User: Which surface of the target does this nanobody cover? The target is a TlpA family protein disulfide reductase from an Anaerolineales bacterium.

Target sequence: MVLNFWASWCKPCEQEAAELEEAWKFYEADDEVVFLGADYVDTEPEARAYLKKYGITFSNGPDMGTKISQMFRIRGVPETYFIDQNGVLYFVKIGPFVSVDEIKSIVAQKLP

Starting nanobody: QVQLVESGGGLVQAGGSLRLSCAASGSISGFFSMGWYRQAPGKQREVVATSILGIVSKYADSVKGRFTISRDNDKNTVDLQMNNLKPEDTADYYCRALEVDRSRRVVAYWGQGTQVTVSS

Modelled complex:
């Protein structure tokens, strides 16, 4: 699982949006890989506009009452958490990805 | 101590329905994932359905369109509605929940299981 924390007001999040979507498109046919976004401290209209603007197609939901952010003890956005099939959190990215290949290399570490 | 308690198992005729329920008890900050697994005699335990963050649900191919997972985040419960049951669905059904501990490790909790028997 690839869990991305973002917000519509987050400029560094915009920098990685296309890379995350491209990586998702590469893996979307693989039933063993899921991408999820958690919208941090945001409004629904602004979050929906962000997803539409950047063409994000992987599943997203609001972090109601910051409960998800508190579970993962995030310090801000963007942060991305990589969890394998056994539930092991094996990589955390603080800040934006610089390329699709960076994302793919981390996902590939835990593919069979 | 976190405990998961399954209920709703039993004997049902083929084509029938059952609803399994799993309730978490104890000091709970919340689970990022709750789901159902099953194990038939002589087989490995397999995933049936998973609800992740209340955002996405995933199903085994063998149950898609027949089973529906639902989650109540306020009560830390997860249910499995099983429709059009088949003899092949006969198994022990286990609830699993995942949390992130203070060390940022994922910790799994398992229920003791509930038996589902589907007669032809």
């Amino acid at each position: 699982m690839v869990l991305n924390f973002w917000a519509s007001w987050c400029k560094p999040c915009e920098q990685e949006a296309a890379e995350l979507e491209e990586a998702w498109k590469f893996y979307e046919a693989d039933d063993e890989v899921v991408f999820l976004g958690a919208d941090y401290v945001d409004t629904e209209p602004e979050a929906r506009a962000y997803l539409k603007k950047y063409g994000i197609t992987f599943s997203n939901g609001p972090d109601m009452g910051t409960k998800i952010s508190q579970m993962f003890r995030i310090r801000g956005v963007p942060e991305t958490y990589f969890i394998d099939q056994n539930g092991v959190l094996y990589f955390v990215k603080i800040g934006p990805f610089v390329s699709v290949d960076e994302i793919k290399s981390i996902v590939a570490q835990k593919l069979p | 101590q976190v405990q998961l308690v399954e209920s709703g198992g039993g004997l049902v005729q083929a084509g029938g329905s059952l609803r399994l329920s799993c309730a978490a008890s104890g000091s709970i900050s919340g689970f990022f994932s709750m789901g159902w697994y099953r194990q038939a005699p002589g087989k490995q335990r397999e995933v049936v359905a998973t609800s992740i963050l209340g955002i996405v649900s995933k199903y085994a191919d063998s149950v898609k369109g027949r089973f529906t997972i639902s989650r109540d985040n306020d009560k830390n419960t997860v249910d499995l509605q099983m429709n059009n049951l088949k003899p092949e669905d006969t198994a022990d059904y286990y609830c699993r929940a995942l949390e992130v501990d203070r060390s940022r490790r994922v910790v799994a909790y398992w229920g003791q299981g509930t038996q589902v028997t589907v007669s032809s």

Advisor: It covers a largely hydrophobic patch formed by the target's Met1, Leu3, Leu36, Ile68, Met71, Phe72 and Ile83, bordered by Asp31 and Arg73. Numbering runs sequentially along each chain, without an antibody scheme. All structures and binding effects here are inferred by computation, not observed.

User: The first step is K58P. In the binder's CDR2, Lys58 hydrogen-bonds to the backbone of target Asp31.

Advisor: This is predicted to destabilize the complex, and no reliable pose emerges. Proline cannot donate that bond and may distort the binder's backbone.

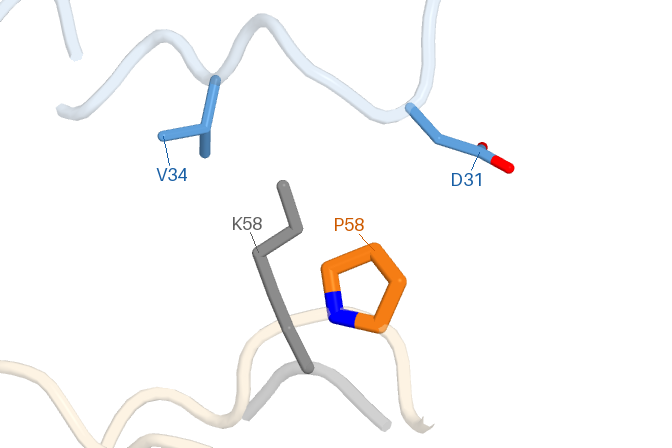
K58P overlaid on the earlier pose near Asp31 and Val34, with the old side chain gray, the new one orange and target residues blue. Dashes in these pictures mark polar contacts in a single prediction; the text follows the consensus of the predictions, so the two can differ.

User: What about K58D+V106L? Besides Lys58, this replaces CDR3's Val106, which rests against target Gly87.

Advisor: The pair is expected to hurt, leaving the placement uncertain. Aspartate may be repelled by target Asp31, or leucine may be too large; their effects cannot be separated.

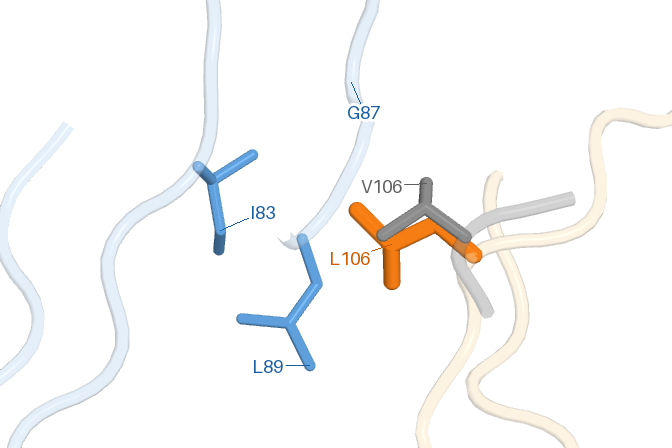
V106L beside target Ile83, Gly87 and Leu89.

User: And F32E? CDR1's Phe32 sits against target Met1, Phe72 and Ile83.

Advisor: It is computed to be unfavorable, with no dependable pose. Trading an aromatic ring for a charge probably suits these greasy neighbors poorly.

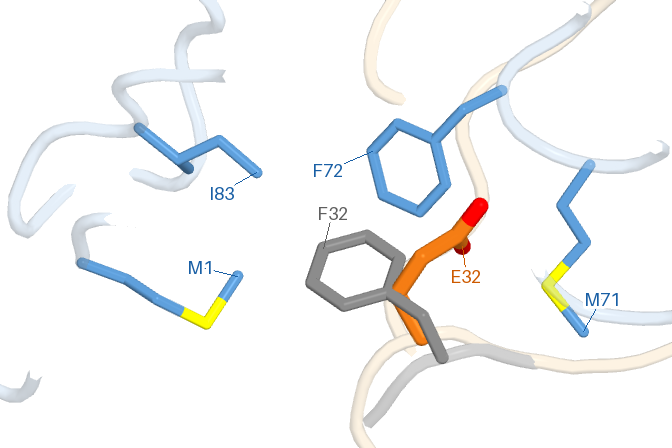
F32E overlaid on the earlier pose, with target Met1, Met71, Phe72 and Ile83.

User: Next is L53V+I55M in CDR2. Leu53 contacts target Leu3 and Ile68, while Ile55 meets Leu36 and the stretch from Ser59 to Gly61.

Advisor: Together they are predicted to impair binding, and the binder's position is unresolved. Both residues stay hydrophobic, so shape may matter, though either change could be responsible.

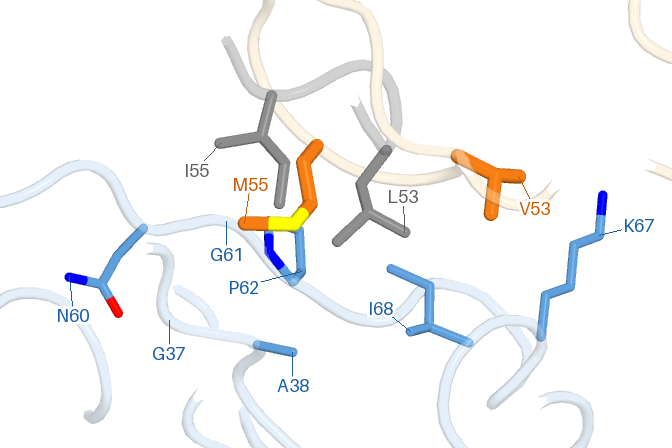
L53V+I55M near target Asn60, Gly61, Lys67 and Ile68.

User: How does S29N fare? CDR1's Ser29 only grazes target Met71.

Advisor: Predicted binding is about the same. Asparagine also just brushes Met71, suggesting a peripheral position. The change is not kept.

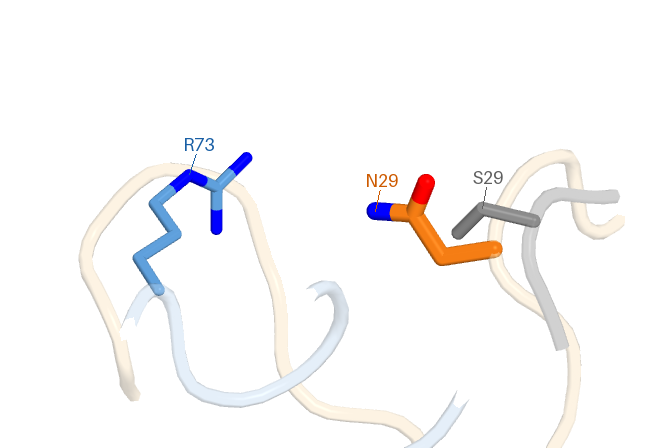
S29N near target Arg73.

User: What about V106W, at the valine beside target Gly87?

Advisor: Tryptophan is expected to hurt. No trustworthy pose is found, perhaps because its double ring needs more room than there is.

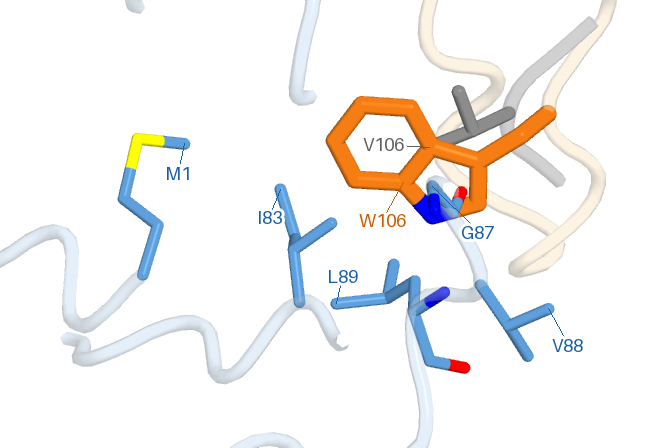
V106W overlaid on the earlier pose, with target Ile83, Gly87, Val88 and Leu89.

User: And D101Q? CDR3's Asp101 hydrogen-bonds through its backbone to target Arg73.

Advisor: The computed effect is neutral, so the starting design stays. Glutamine has no lasting target contact, while binder Lys58 picks up target Val34. The acid seems dispensable.

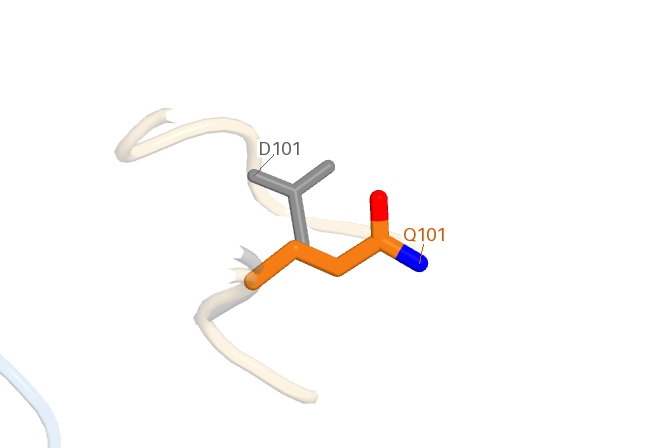
D101Q, with no target residue close enough to draw.

User: What does V106Y do to the valine's contact with target Gly87?

Advisor: It is predicted to destabilize the complex, with no convincing pose. Leucine, tryptophan and tyrosine all exceed valine in size, which points to crowding, although leucine came with another change.

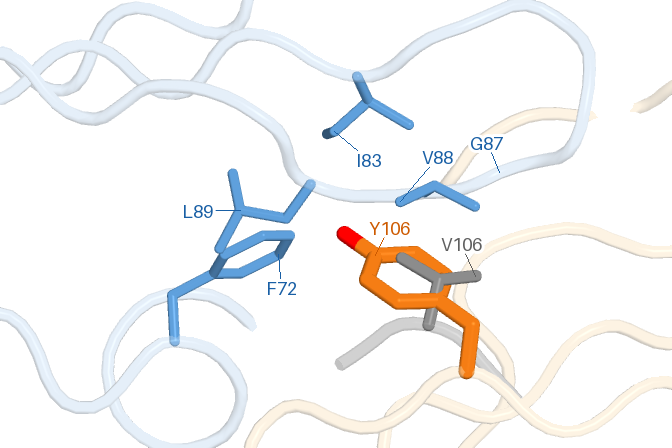
V106Y among target Phe72, Ile83, Gly87, Val88 and Leu89.

User: Then L53Y, replacing the leucine against target Leu3 and Ile68?

Advisor: This is computed to be unfavorable, and its contacts cannot be read reliably. The site may prefer leucine's particular shape to a long, rigid ring.

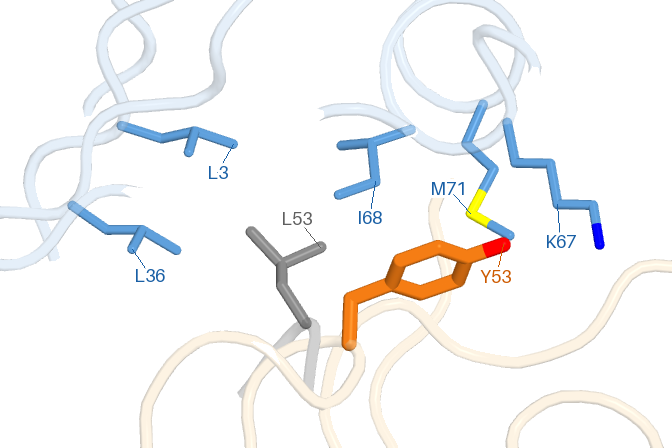
L53Y near target Leu3, Leu36, Lys67, Ile68 and Met71.

User: How about K58R, at the lysine bonded to target Asp31?

Advisor: Little change in binding is predicted, and it is not carried forward. Arginine keeps the backbone bond and leans on target Val34, while binder Val56 reaches target Ser59. Unlike proline or aspartate, it preserves a long, positive hydrogen-bond donor, which may explain the tolerance.

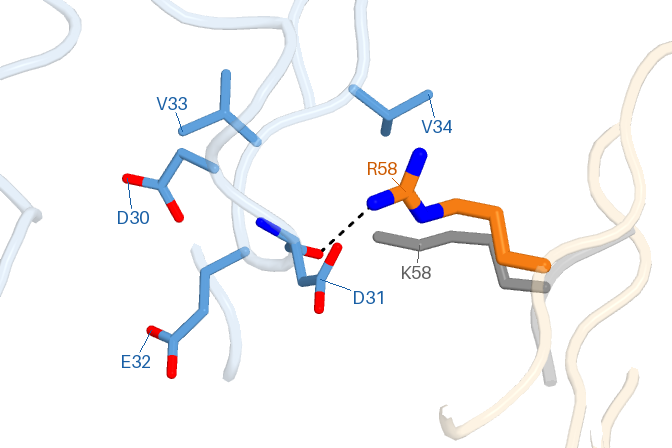
K58R beside target Asp30 through Val34.

User: And V56I? CDR2's Val56 lies against target Leu36.

Advisor: It is predicted to improve binding and becomes the best design so far. Isoleucine meets target Met1 and Val34, its extra carbon plausibly filling hydrophobic space.

Other contacts shift too. Binder Phe32 trades target Met1 for Leu89, and binder Ser33 bonds to target Gly87's backbone. Binder Ile55 leaves target Gly61, and binder Asp61 moves away from the like charge of target Asp31.

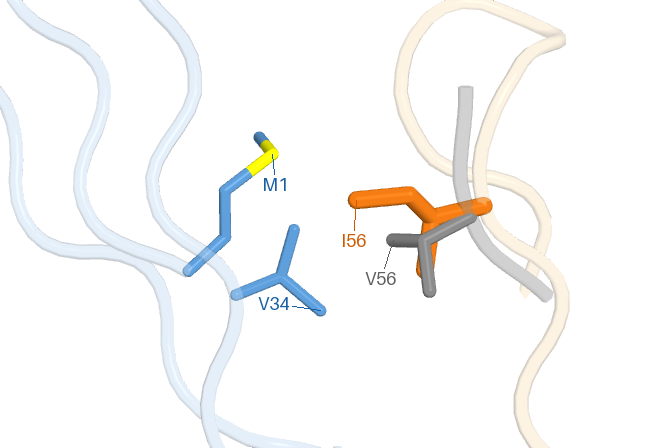
V56I with target Met1 and Val34, the old binder overlaid on the new pose.

User: On that design, what about L53W+R104W? Leu53 now touches target Ile68 and Phe72. CDR3's Arg104 forms a salt bridge with target Glu79, bonds to Tyr81 and lies against the like-charged Arg75.

Advisor: The pair is expected to hurt badly, with no credible pose. Tryptophan may crowd position 53, and at 104 it cannot form the salt bridge. Each one's share is unknown.

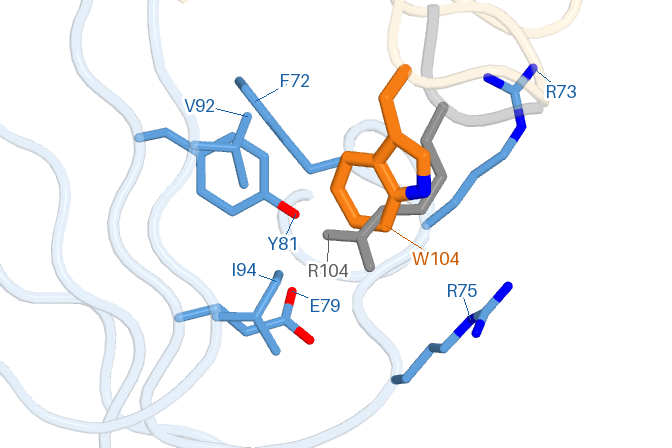
R104W near target Arg75, Glu79, Tyr81, Val92 and Ile94.

User: Next is S103E+V106A. CDR3's Ser103 has no persistent target contact, and Val106 now rests on target Leu89.

Advisor: These are predicted to stabilize the complex, and both join the best design so far. Glu103 makes no stable contact, and Ala106 only skims Leu89. Binder Ser29 gains target Met71, while Arg104 loses its bond to target Tyr81. These contacts do not explain the gain. Alanine fits the idea of limited room, but neither change earns credit alone.

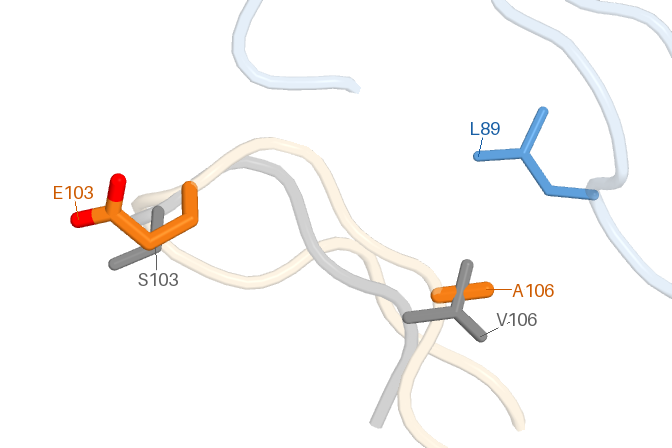
S103E+V106A, with target Leu89.

User: And D101E, at the aspartate whose backbone bonds to target Arg73?

Advisor: It is computed to make little difference and is dropped. Glutamate hardly reaches Arg73, though binder Val100 now does, and Arg104 contacts target Tyr81 and Val92. As with glutamine, this side chain appears to matter little.

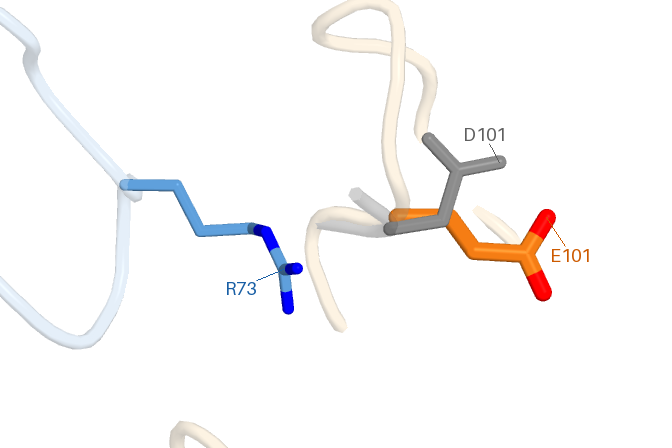
D101E near target Arg73.

User: What about F32Y? Phe32 currently nestles against target Phe72, Ile83 and Leu89.

Advisor: Tyrosine is predicted to improve binding greatly, giving a new best design so far. It lies against target Phe72, Ile83 and Gly87 and hydrogen-bonds to the backbone of Gly87 and Leu89. It probably succeeds by keeping the ring that glutamate lacked while adding a well-placed hydroxyl.

The binder's Leu98, Val100 and Arg104 also gain contacts with target Gly87, Leu89 and Val92, respectively, while Ser29 and Ser33 loosen their contacts.

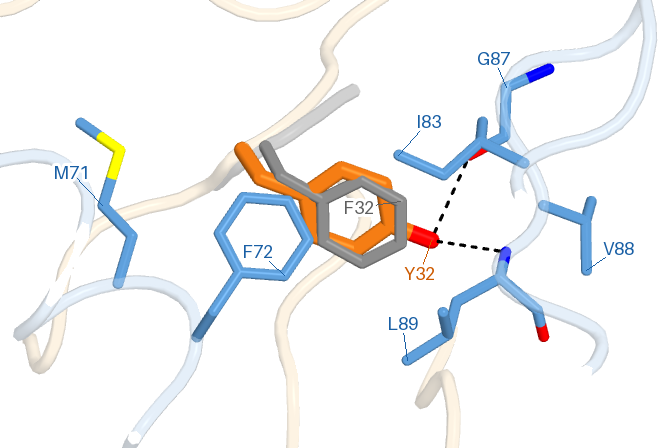
F32Y among target Phe72, Ile83, Gly87, Val88 and Leu89.

User: And V100I? CDR3's Val100 touches target Phe72 and Leu89, and its backbone bonds to Arg73.

Advisor: Predicted binding is essentially unchanged, so valine stays. Isoleucine retains those contacts and adds target Met71, suggesting that the extra carbon fits but offers little.

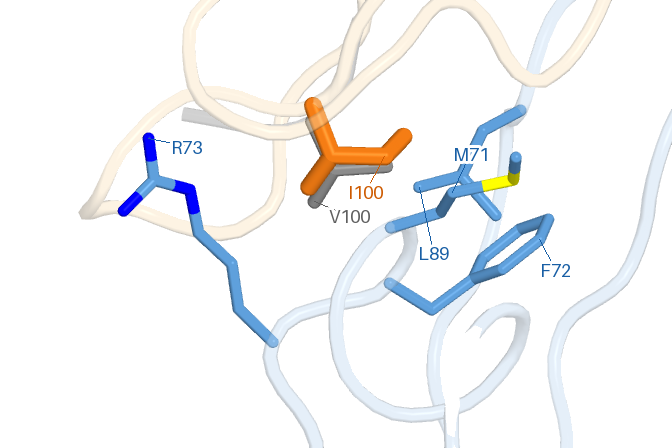
V100I with target Met71, Phe72, Arg73 and Leu89.

User: What about S33Q? CDR1's Ser33 is only lightly in touch with target Gly87.

Advisor: This is predicted to impair binding and is not kept. Glutamine bonds to target Asn86's backbone and presses against Gly87, and binder Ser29 gains a backbone bond to target Met71. However, binder Tyr32 loses its packing against Gly87, and Ile52 loses target Ile83. The longer side chain may displace more valuable neighbors.

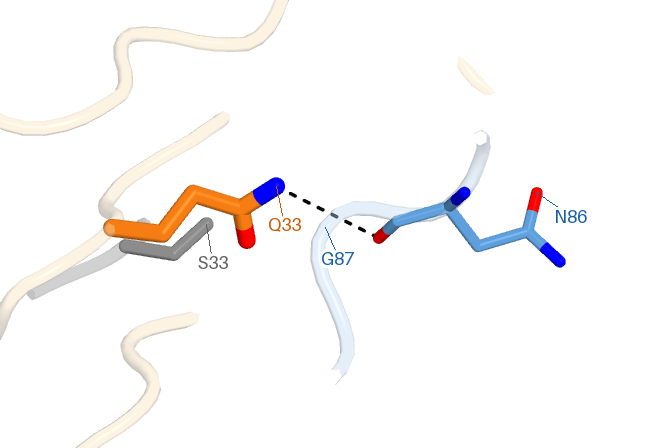
S33Q beside target Asn86 and Gly87.

User: Which design is best overall, and what does this target want?

Advisor: The best carries F32Y+V56I+S103E+V106A. It is predicted to bind far better than the start, with a confidently modelled interface.

Final nanobody: QVQLVESGGGLVQAGGSLRLSCAASGSISGFYSMGWYRQAPGKQREVVATSILGIISKYADSVKGRFTISRDNDKNTVDLQMNNLKPEDTADYYCRALEVDRERRAVAYWGQGTQVTVSS

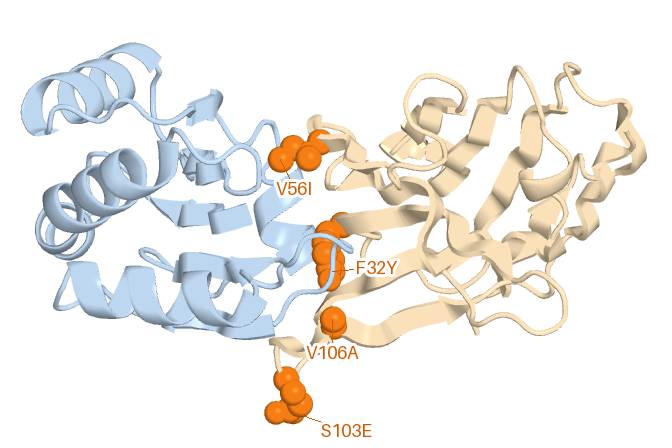
The final complex, with the target pale blue, the binder pale orange and side chains that differ from the start as orange spheres.

The predictions favor a close hydrophobic fit supported by backbone hydrogen bonds. Foremost is tyrosine at binder position 32, with its ring against target Phe72 and Ile83 and bonds to the Gly87 and Leu89 backbone. CDR2 supplies aliphatic contacts: Ile52 against target Met1 and Ile83, Leu53 against Ile68, and Ile56 against Met1 and Val34. In CDR3, valine or isoleucine at 100 covers target Phe72 and Leu89.

Around this core, lysine or arginine suits binder position 58, where the final lysine bonds to target Gln85. Binder Arg104 and Asp74 form salt bridges with target Glu79 and Lys67, respectively, although neither is tested alone. Positions 29 and 101 tolerate the polar replacements tried.

The predictions favor keeping positions 33 and 106 small, and avoiding an acid at 32, proline at 58 and large rings at 53 or 106.